# Nanobody design against a zebrafish CARD domain

The target is the CARD domain of the NACHT, LRR and PYD domains-containing protein 1 homolog from Danio rerio.

Target sequence: LIKSVENVDTVADKLLQKQIIHEQFYSEIIHHKSTSEESMRKICVIVRKGSAAVKEIFISILLQENPNLLNHLPSSD

Starting nanobody, numbered sequentially rather than by an antibody scheme: QVQLVESGGGMVQPGGSLRLSCAASGFTLSNYSMSWVRRAPGKGPEWVSDILGRIGITYYADSVKGRFTISRDNAKNTLYLQMNSLKPEDTALYYCVKAEFTYYGIHVSWGQGTQVTVSS

All structures and binding outcomes here are computed predictions, with no measurements behind them.

1. The predicted effect of Ser33→Lys, Ser35→Gln, Ile55→Asn and Tyr59→Thr is that binding gets weaker. In the starting CDR2, Ile55 rests against target Ala53 and Ile57, and Tyr59 hydrogen-bonds to target Lys18. The CDR1 serines graze target Glu56 and Leu63, so longer replacements may crowd the interface. The candidate cannot be placed reliably, which leaves the cause open. The starting design remains the incumbent.

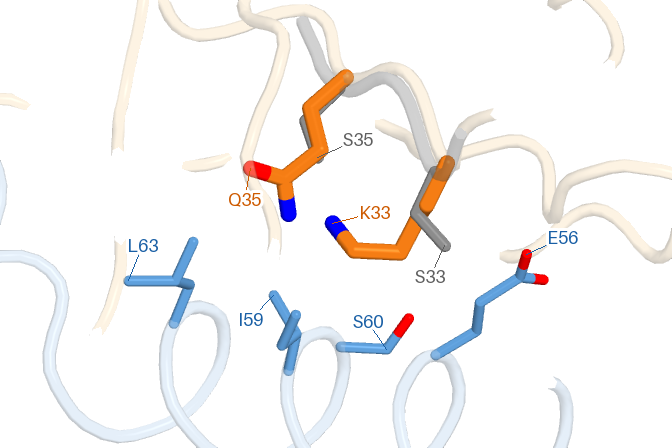
Ser33→Lys and Ser35→Gln, with old side chains gray, new ones orange, and target Glu56, Ile59, Ser60 and Leu63 blue. Dashes in these pictures mark polar contacts in a single prediction; a bond that most other predictions lack is treated as absent in the text.

2. Ser109→Asn is expected to leave the nanobody binding just as tightly. This CDR3 position, previously without a stable partner, now meets target Ser76, and neighboring Val108 forms a backbone hydrogen bond with target Pro74. Losses elsewhere, including the Arg54 backbone bond to target Glu56, may offset these gains. Ser109 stays.

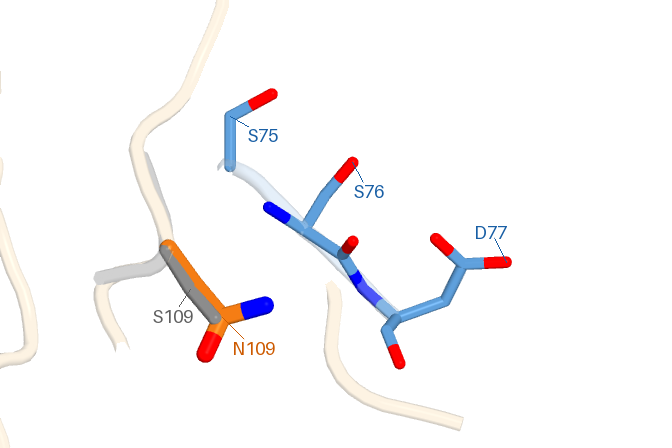
Ser109→Asn with target Ser75, Ser76 and Asp77.

3. Relative to the incumbent, the candidate with Leu52→Tyr, Gly53→Thr and Arg54→His is predicted to bind worse. Originally, Leu52 lies against target Glu56 and Ile57, while the Gly53 and Arg54 backbones hydrogen-bond to that glutamate. Added bulk or the loss of a flexible glycine could distort this CDR2 turn, but no dependable bound structure emerges to confirm it. The mutations are dropped.

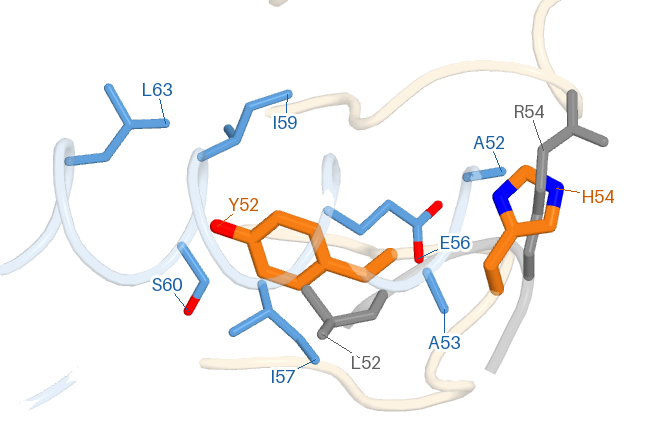
Arg54→His and Leu52→Tyr with target Ala52, Glu56, Ile57 and Ser60.

4. The combined Ser33→His, Val97→Tyr and Phe101→Trp change is predicted to be neutral for binding. His33 engages target Glu56 and Ile59. Tyr97 extends beyond valine's reach, lying against target Leu63, Leu70 and Leu73 and hydrogen-bonding to target His72. Trp101 keeps most of phenylalanine's partners but loses target Ile59, and Tyr103 leaves target Arg48. Larger aromatics bring no apparent net benefit, and the incumbent stands.

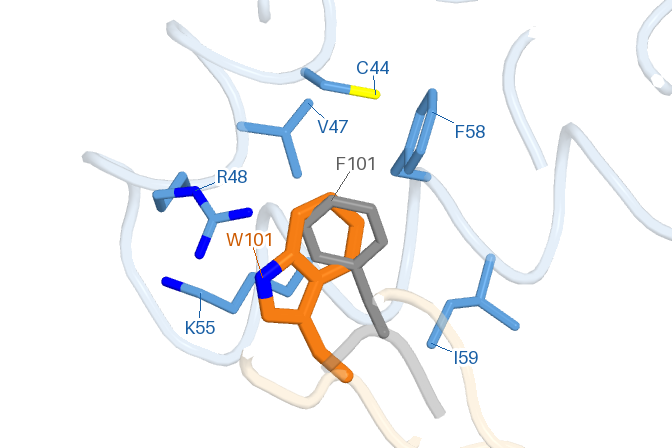
Phe101→Trp with target Cys44, Val47, Arg48, Lys55, Phe58 and Ile59.

5. The expected effect of Ser33→Val, Leu52→Lys and Tyr103→Asp is that binding gets neither stronger nor weaker. Val33 settles against target Glu56 and Ile59, while Lys52 trades contact with target Ile57 for a hydrogen bond to target Ser60. Asp103 only brushes target Arg48, where tyrosine made fuller contact. Gains and losses may cancel, and nothing is kept.

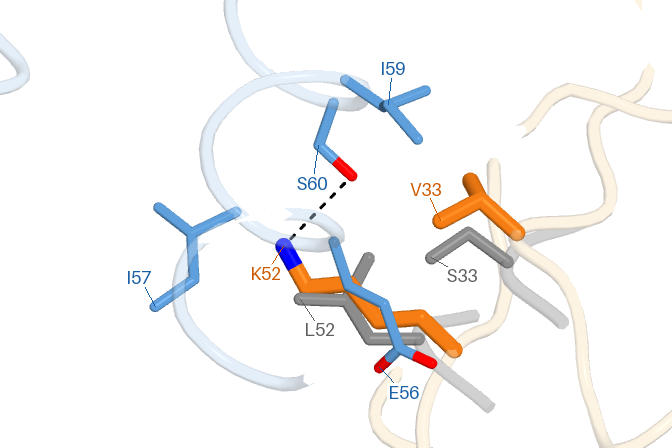
Leu52→Lys and Ser33→Val with target Glu56, Ile57, Ile59 and Ser60.

6. As modelled, Tyr103→Asp alone leaves binding just as tight. A backbone hydrogen bond to target Arg48 replaces tyrosine's packing there, apparently an even exchange. Despite the opposite charges, no salt bridge forms. The starting design is still the incumbent.

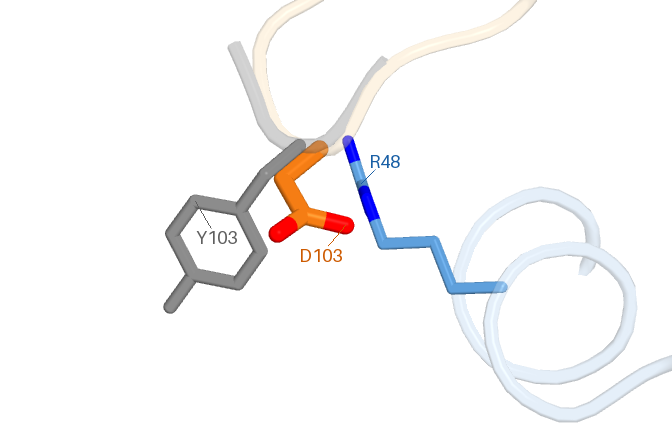
Tyr103→Asp with target Arg48.

7. Relative to the incumbent, the candidate with Ser33→Val, Arg54→His and Tyr103→Asp is predicted to bind better. Val33 lays nonpolar surface against target Glu56 and Ile59, where serine offered little. His54 retains the backbone bond to target Glu56, adds a side-chain hydrogen bond to it, and touches target Ala52. Asp103 now forms a salt bridge with target Arg48.

His54 is a plausible contributor, since candidate 5 shares the other mutations without improving. That candidate also carries Lys52, however, so the comparison does not isolate histidine. All three mutations enter the new incumbent.

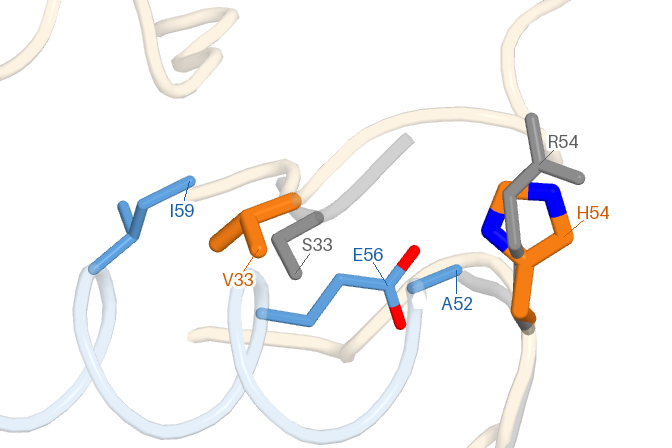
Arg54→His and Ser33→Val with target Ala52, Glu56 and Ile59.

8. The Tyr104→Phe change is expected to be neutral for binding. This CDR3 tyrosine only skims target Leu1, and without its hydroxyl the ring has no lasting partner. Backbone hydrogen bonds appear elsewhere, to target Glu56, Ser76 and Asp77, without evident benefit. The mutation is not adopted.

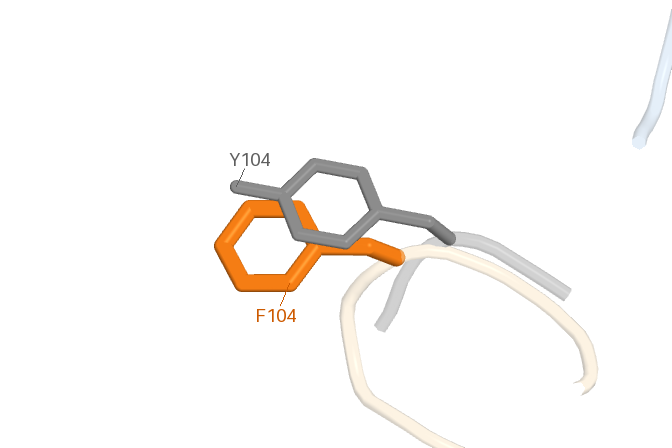
Tyr104→Phe, with no target residue close enough to draw.

9. The computed effect of Val33→His, Phe101→Val, Gly105→Trp and Val108→Ser is that binding gets weaker. Phe101 sits among target Cys44, Val47, Arg48, Lys55, Phe58 and Ile59, of which valine reaches only Lys55 and Ile59. His33 keeps valine's partners, Trp105 hardly meets the target, and Ser108 hydrogen-bonds to the backbone of target Pro74 and Ser76 as the nanobody shifts. Underfilling the largely hydrophobic site around Phe101 is a reasonable explanation, though it is not tested alone. The incumbent holds.

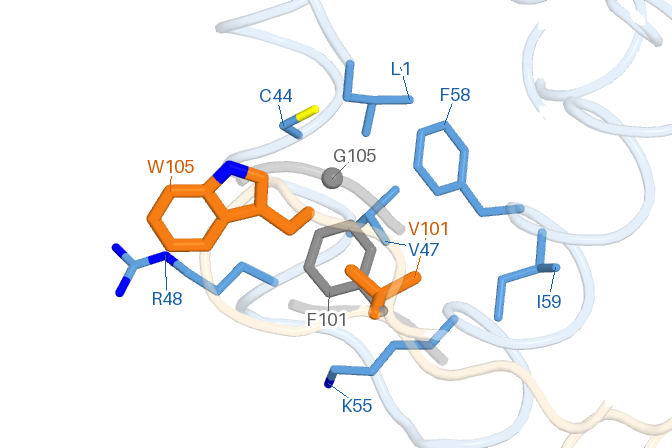
Phe101→Val and Gly105→Trp with target Leu1, Cys44, Val47, Phe58 and Ile59.

10. Ile55→Phe, Tyr59→Thr, Ala99→Asn and Ile106→Phe are expected to leave the nanobody binding less tightly. Phe55 loses target Ile57, and the shorter Thr59 lacks tyrosine's hydrogen bond to target Lys18. Asn99 sets a polar amide against target Ile59, while Phe106 exchanges target Leu62 for Leu63 and Leu73. The nanobody moves, and framework Pro45 leaves target Leu70 and Asn71. Extra bulk may be prying it out of position. None of these mutations is retained.

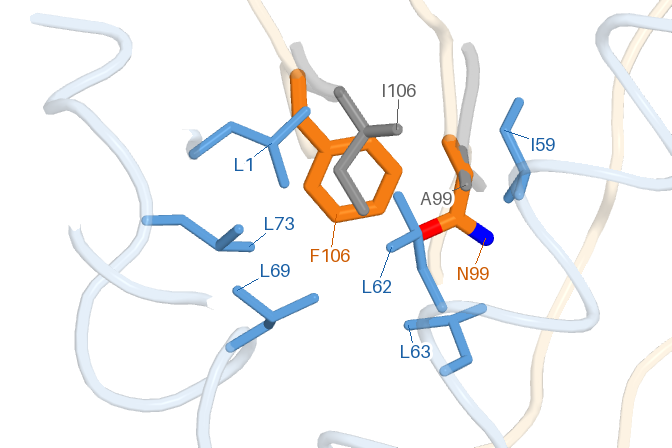
Ile106→Phe and Ala99→Asn with target Leu1, Ile59, Leu62, Leu63 and Leu73.

11. Relative to the incumbent, the nanobody with Ile57→Ala is predicted to bind about the same. Neither side chain at this CDR2 position engages the target consistently, so trimming it presumably costs little. The incumbent keeps its isoleucine.

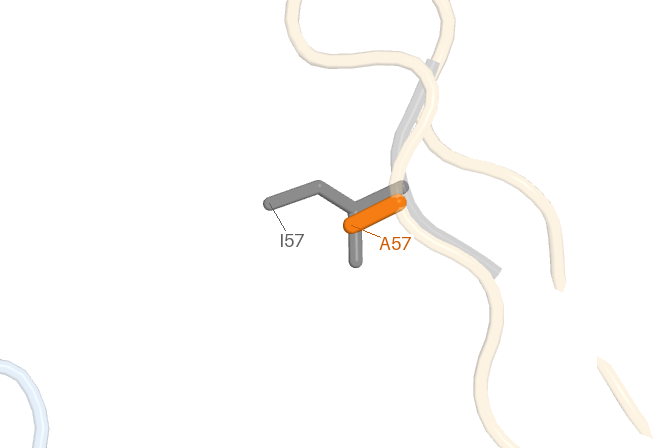
Binder Ile57→Ala, with no target residue near enough to show.

12. The combined Tyr104→Phe, Gly105→Thr, Ile106→Leu and Val108→Leu change is predicted to help binding. Phe104 now lies against target Cys44, Val45 and Arg48, whose nonpolar surfaces and flat guanidinium suit an aromatic ring. Phe101 gives up target Arg48 and Lys55 and gains target Leu1. Leu106 keeps target Leu1 and Ile59 but loses Leu62, Thr105 has no stable partner, and Leu108 makes only light contact.

Because Phe104 alone finds no partner in candidate 8, its neighbors may reshape CDR3 to bring the ring onto the helix. This candidate becomes the incumbent.

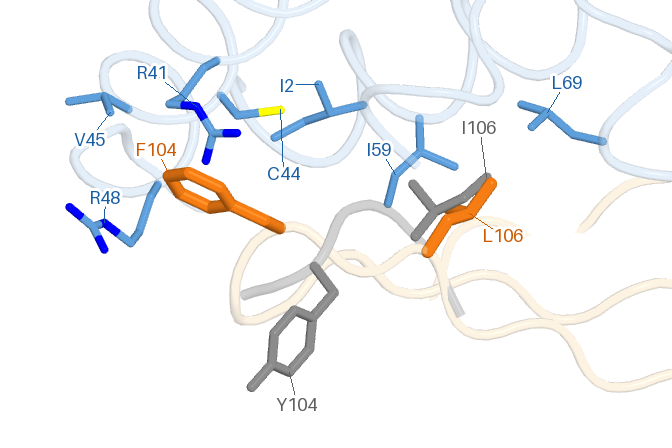
Ile106→Leu and Tyr104→Phe with target Cys44, Val45, Arg48 and Ile59.

13. The predicted effect of Thr58→Ile is that binding gets neither stronger nor weaker. This CDR2 position has no persistent target contact before or after, so the added hydrophobic surface seems to go unused. Thr58 stays.

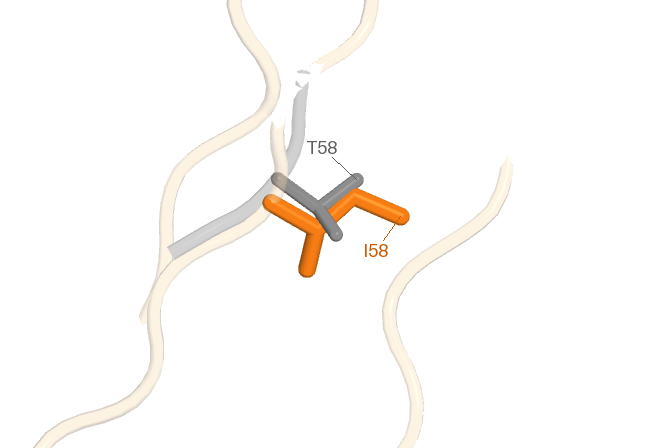
Thr58→Ile, with no target residue within drawing range.

14. Asn31→Ile, Ser35→Met, Ala99→Tyr and Glu100→Val are predicted to leave the nanobody binding far less tightly. The original residues lightly touch the target helix carrying Glu56, Ile59 and Leu63. Ser35 and Ala99 may occupy spaces too narrow for methionine and tyrosine, but the candidate has no reliable bound arrangement, so crowding remains a guess. The incumbent is unchanged.

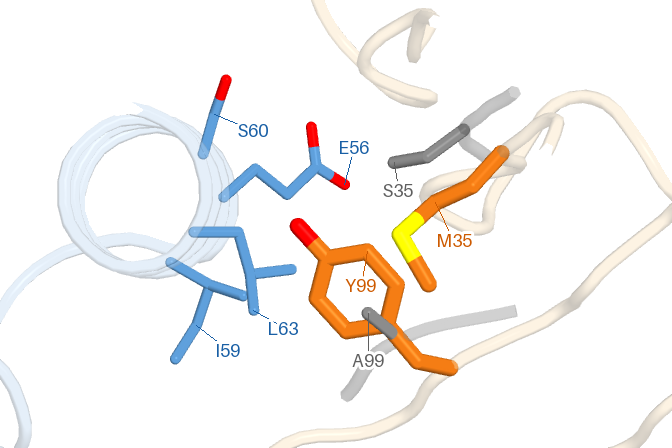
Ala99→Tyr and Ser35→Met with target Glu56, Ile59, Ser60 and Leu63.

15. Relative to the incumbent, the Asn31→Ser candidate is expected to bind about the same. Either CDR1 side chain only grazes target Glu56. Elsewhere, Asp103 regains a salt bridge to target Arg48 that is no longer steady in the incumbent, while Tyr59 loses packing against target Lys18. Asn31 is retained.

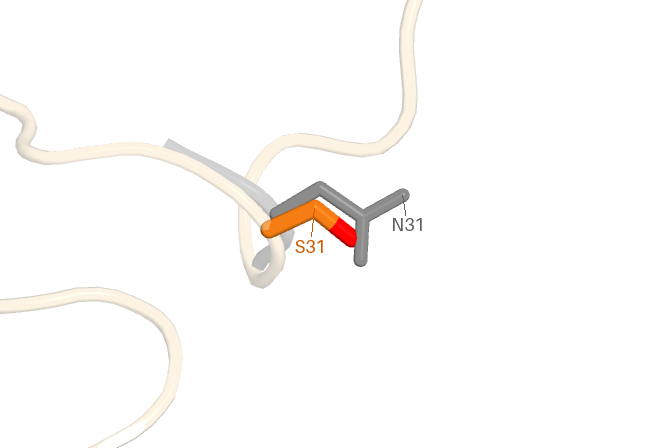
Asn31→Ser, with no target residue close enough to appear.

16. The combined Thr28→Ser, Asn31→Gly, Ile55→Leu and Thr102→Glu change is modelled as neutral for binding. Leu55 preserves isoleucine's contact with target Ala53 and Ile57 and adds a backbone hydrogen bond to target Glu56. The other positions have little or no contact in either form, which may explain their tolerance. The incumbent stands.

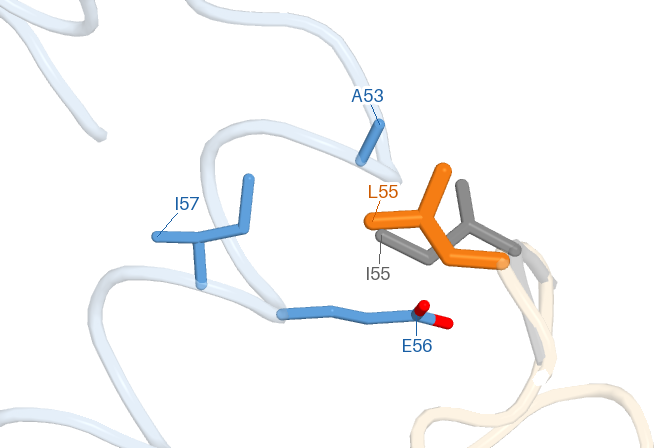
Ile55→Leu with target Ala53, Glu56 and Ile57.

17. The expected effect of Asn31→Ala, Ile55→Lys and Glu100→Tyr is that binding gets neither stronger nor weaker. Ala31 and Tyr100 remain as marginal as the residues they replace. The new lysine abandons isoleucine's contact with target Ala53 and Ile57, suggesting that this packing is dispensable. The mutations are set aside.

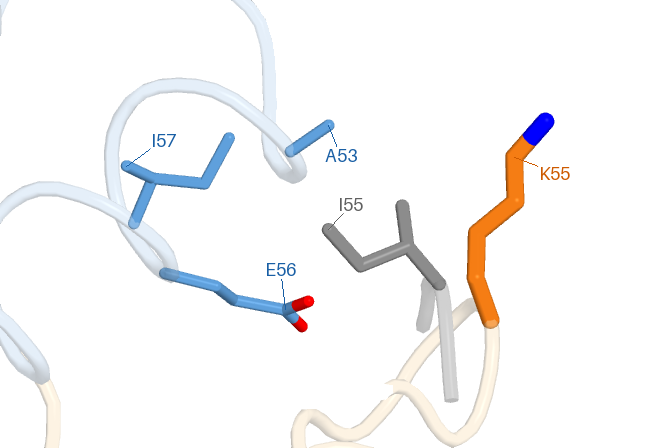
Ile55→Lys with target Ala53, Glu56 and Ile57.

18. As modelled, Ile55→Thr leaves the nanobody binding slightly more tightly. Threonine only brushes target Ala53 and Glu56, giving up isoleucine's packing, and Tyr59 stops resting against target Lys18 and Ser60. A small polar residue may suit this position, but the contacts do not explain the gain. The mutation is kept.

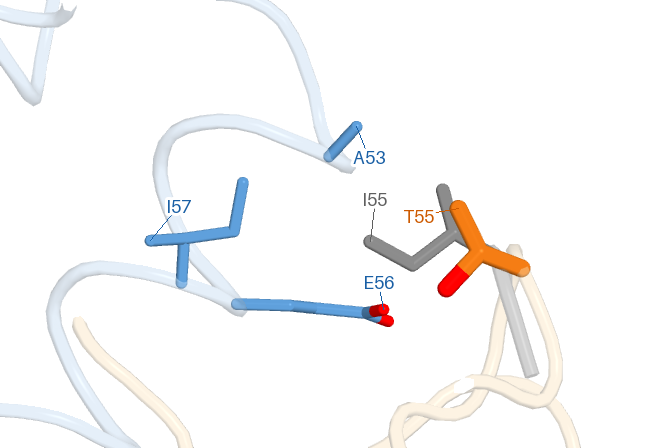
Ile55→Thr with target Ala53, Glu56 and Ile57.

Candidate 18 is the best design overall, carrying Ser33→Val, Arg54→His, Ile55→Thr, Tyr103→Asp, Tyr104→Phe, Gly105→Thr, Ile106→Leu and Val108→Leu. It is predicted to bind far better than the start, with moderate confidence in the modelled interface.

Final sequence: QVQLVESGGGMVQPGGSLRLSCAASGFTLSNYVMSWVRRAPGKGPEWVSDILGHTGITYYADSVKGRFTISRDNAKNTLYLQMNSLKPEDTALYYCVKAEFTDFTLHLSWGQGTQVTVSS

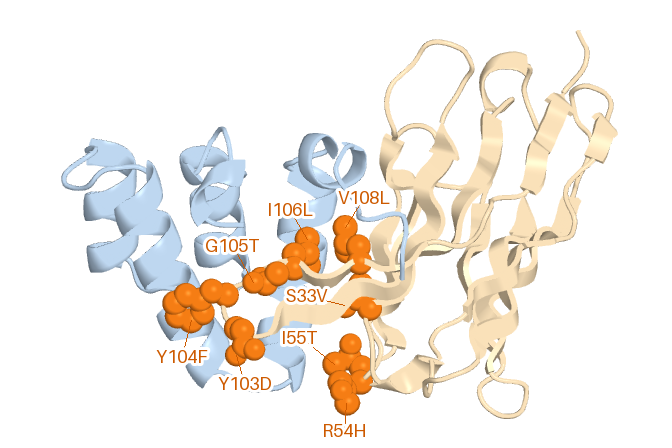
The whole final complex, with the target pale blue, the binder pale orange, and side chains that differ from the start as orange spheres.

Against this target, the predictions favor a hydrophobic CDR3. They place an aromatic ring at binder position 101 against target Leu1, Cys44, Val47, Phe58 and Ile59, and an aliphatic residue at 106 against target Leu1 and Ile59. Phe104 covers target Cys44, Val45 and Arg48 when accompanied by Thr105, Leu106 and Leu108. Asp103 can pair with target Arg48, though that bridge is not steady in the final design.

Around target Glu56, the predictions favor hydrogen bonds from His54 and the Gly53 backbone, flanked by nonpolar Val33 and Leu52, with Asp50 bonding to target Ser60. Hydrophobic framework residues complete the interface: Val37 and Pro45 on target Leu70, Trp47 on target Leu63 and Gln64, and Trp110 on target Leu73. Threonine is slightly preferred at binder position 55.

The predictions disfavor combinations that shrink Phe101, replace Gly53 or Tyr59, or enlarge Ser35 or Ala99, although none of these is tested alone. Single mutations at binder positions 31, 57, 58 and 109 bring no predicted gain, and neither do candidates that add hydrogen bonds to the target's C-terminal tail.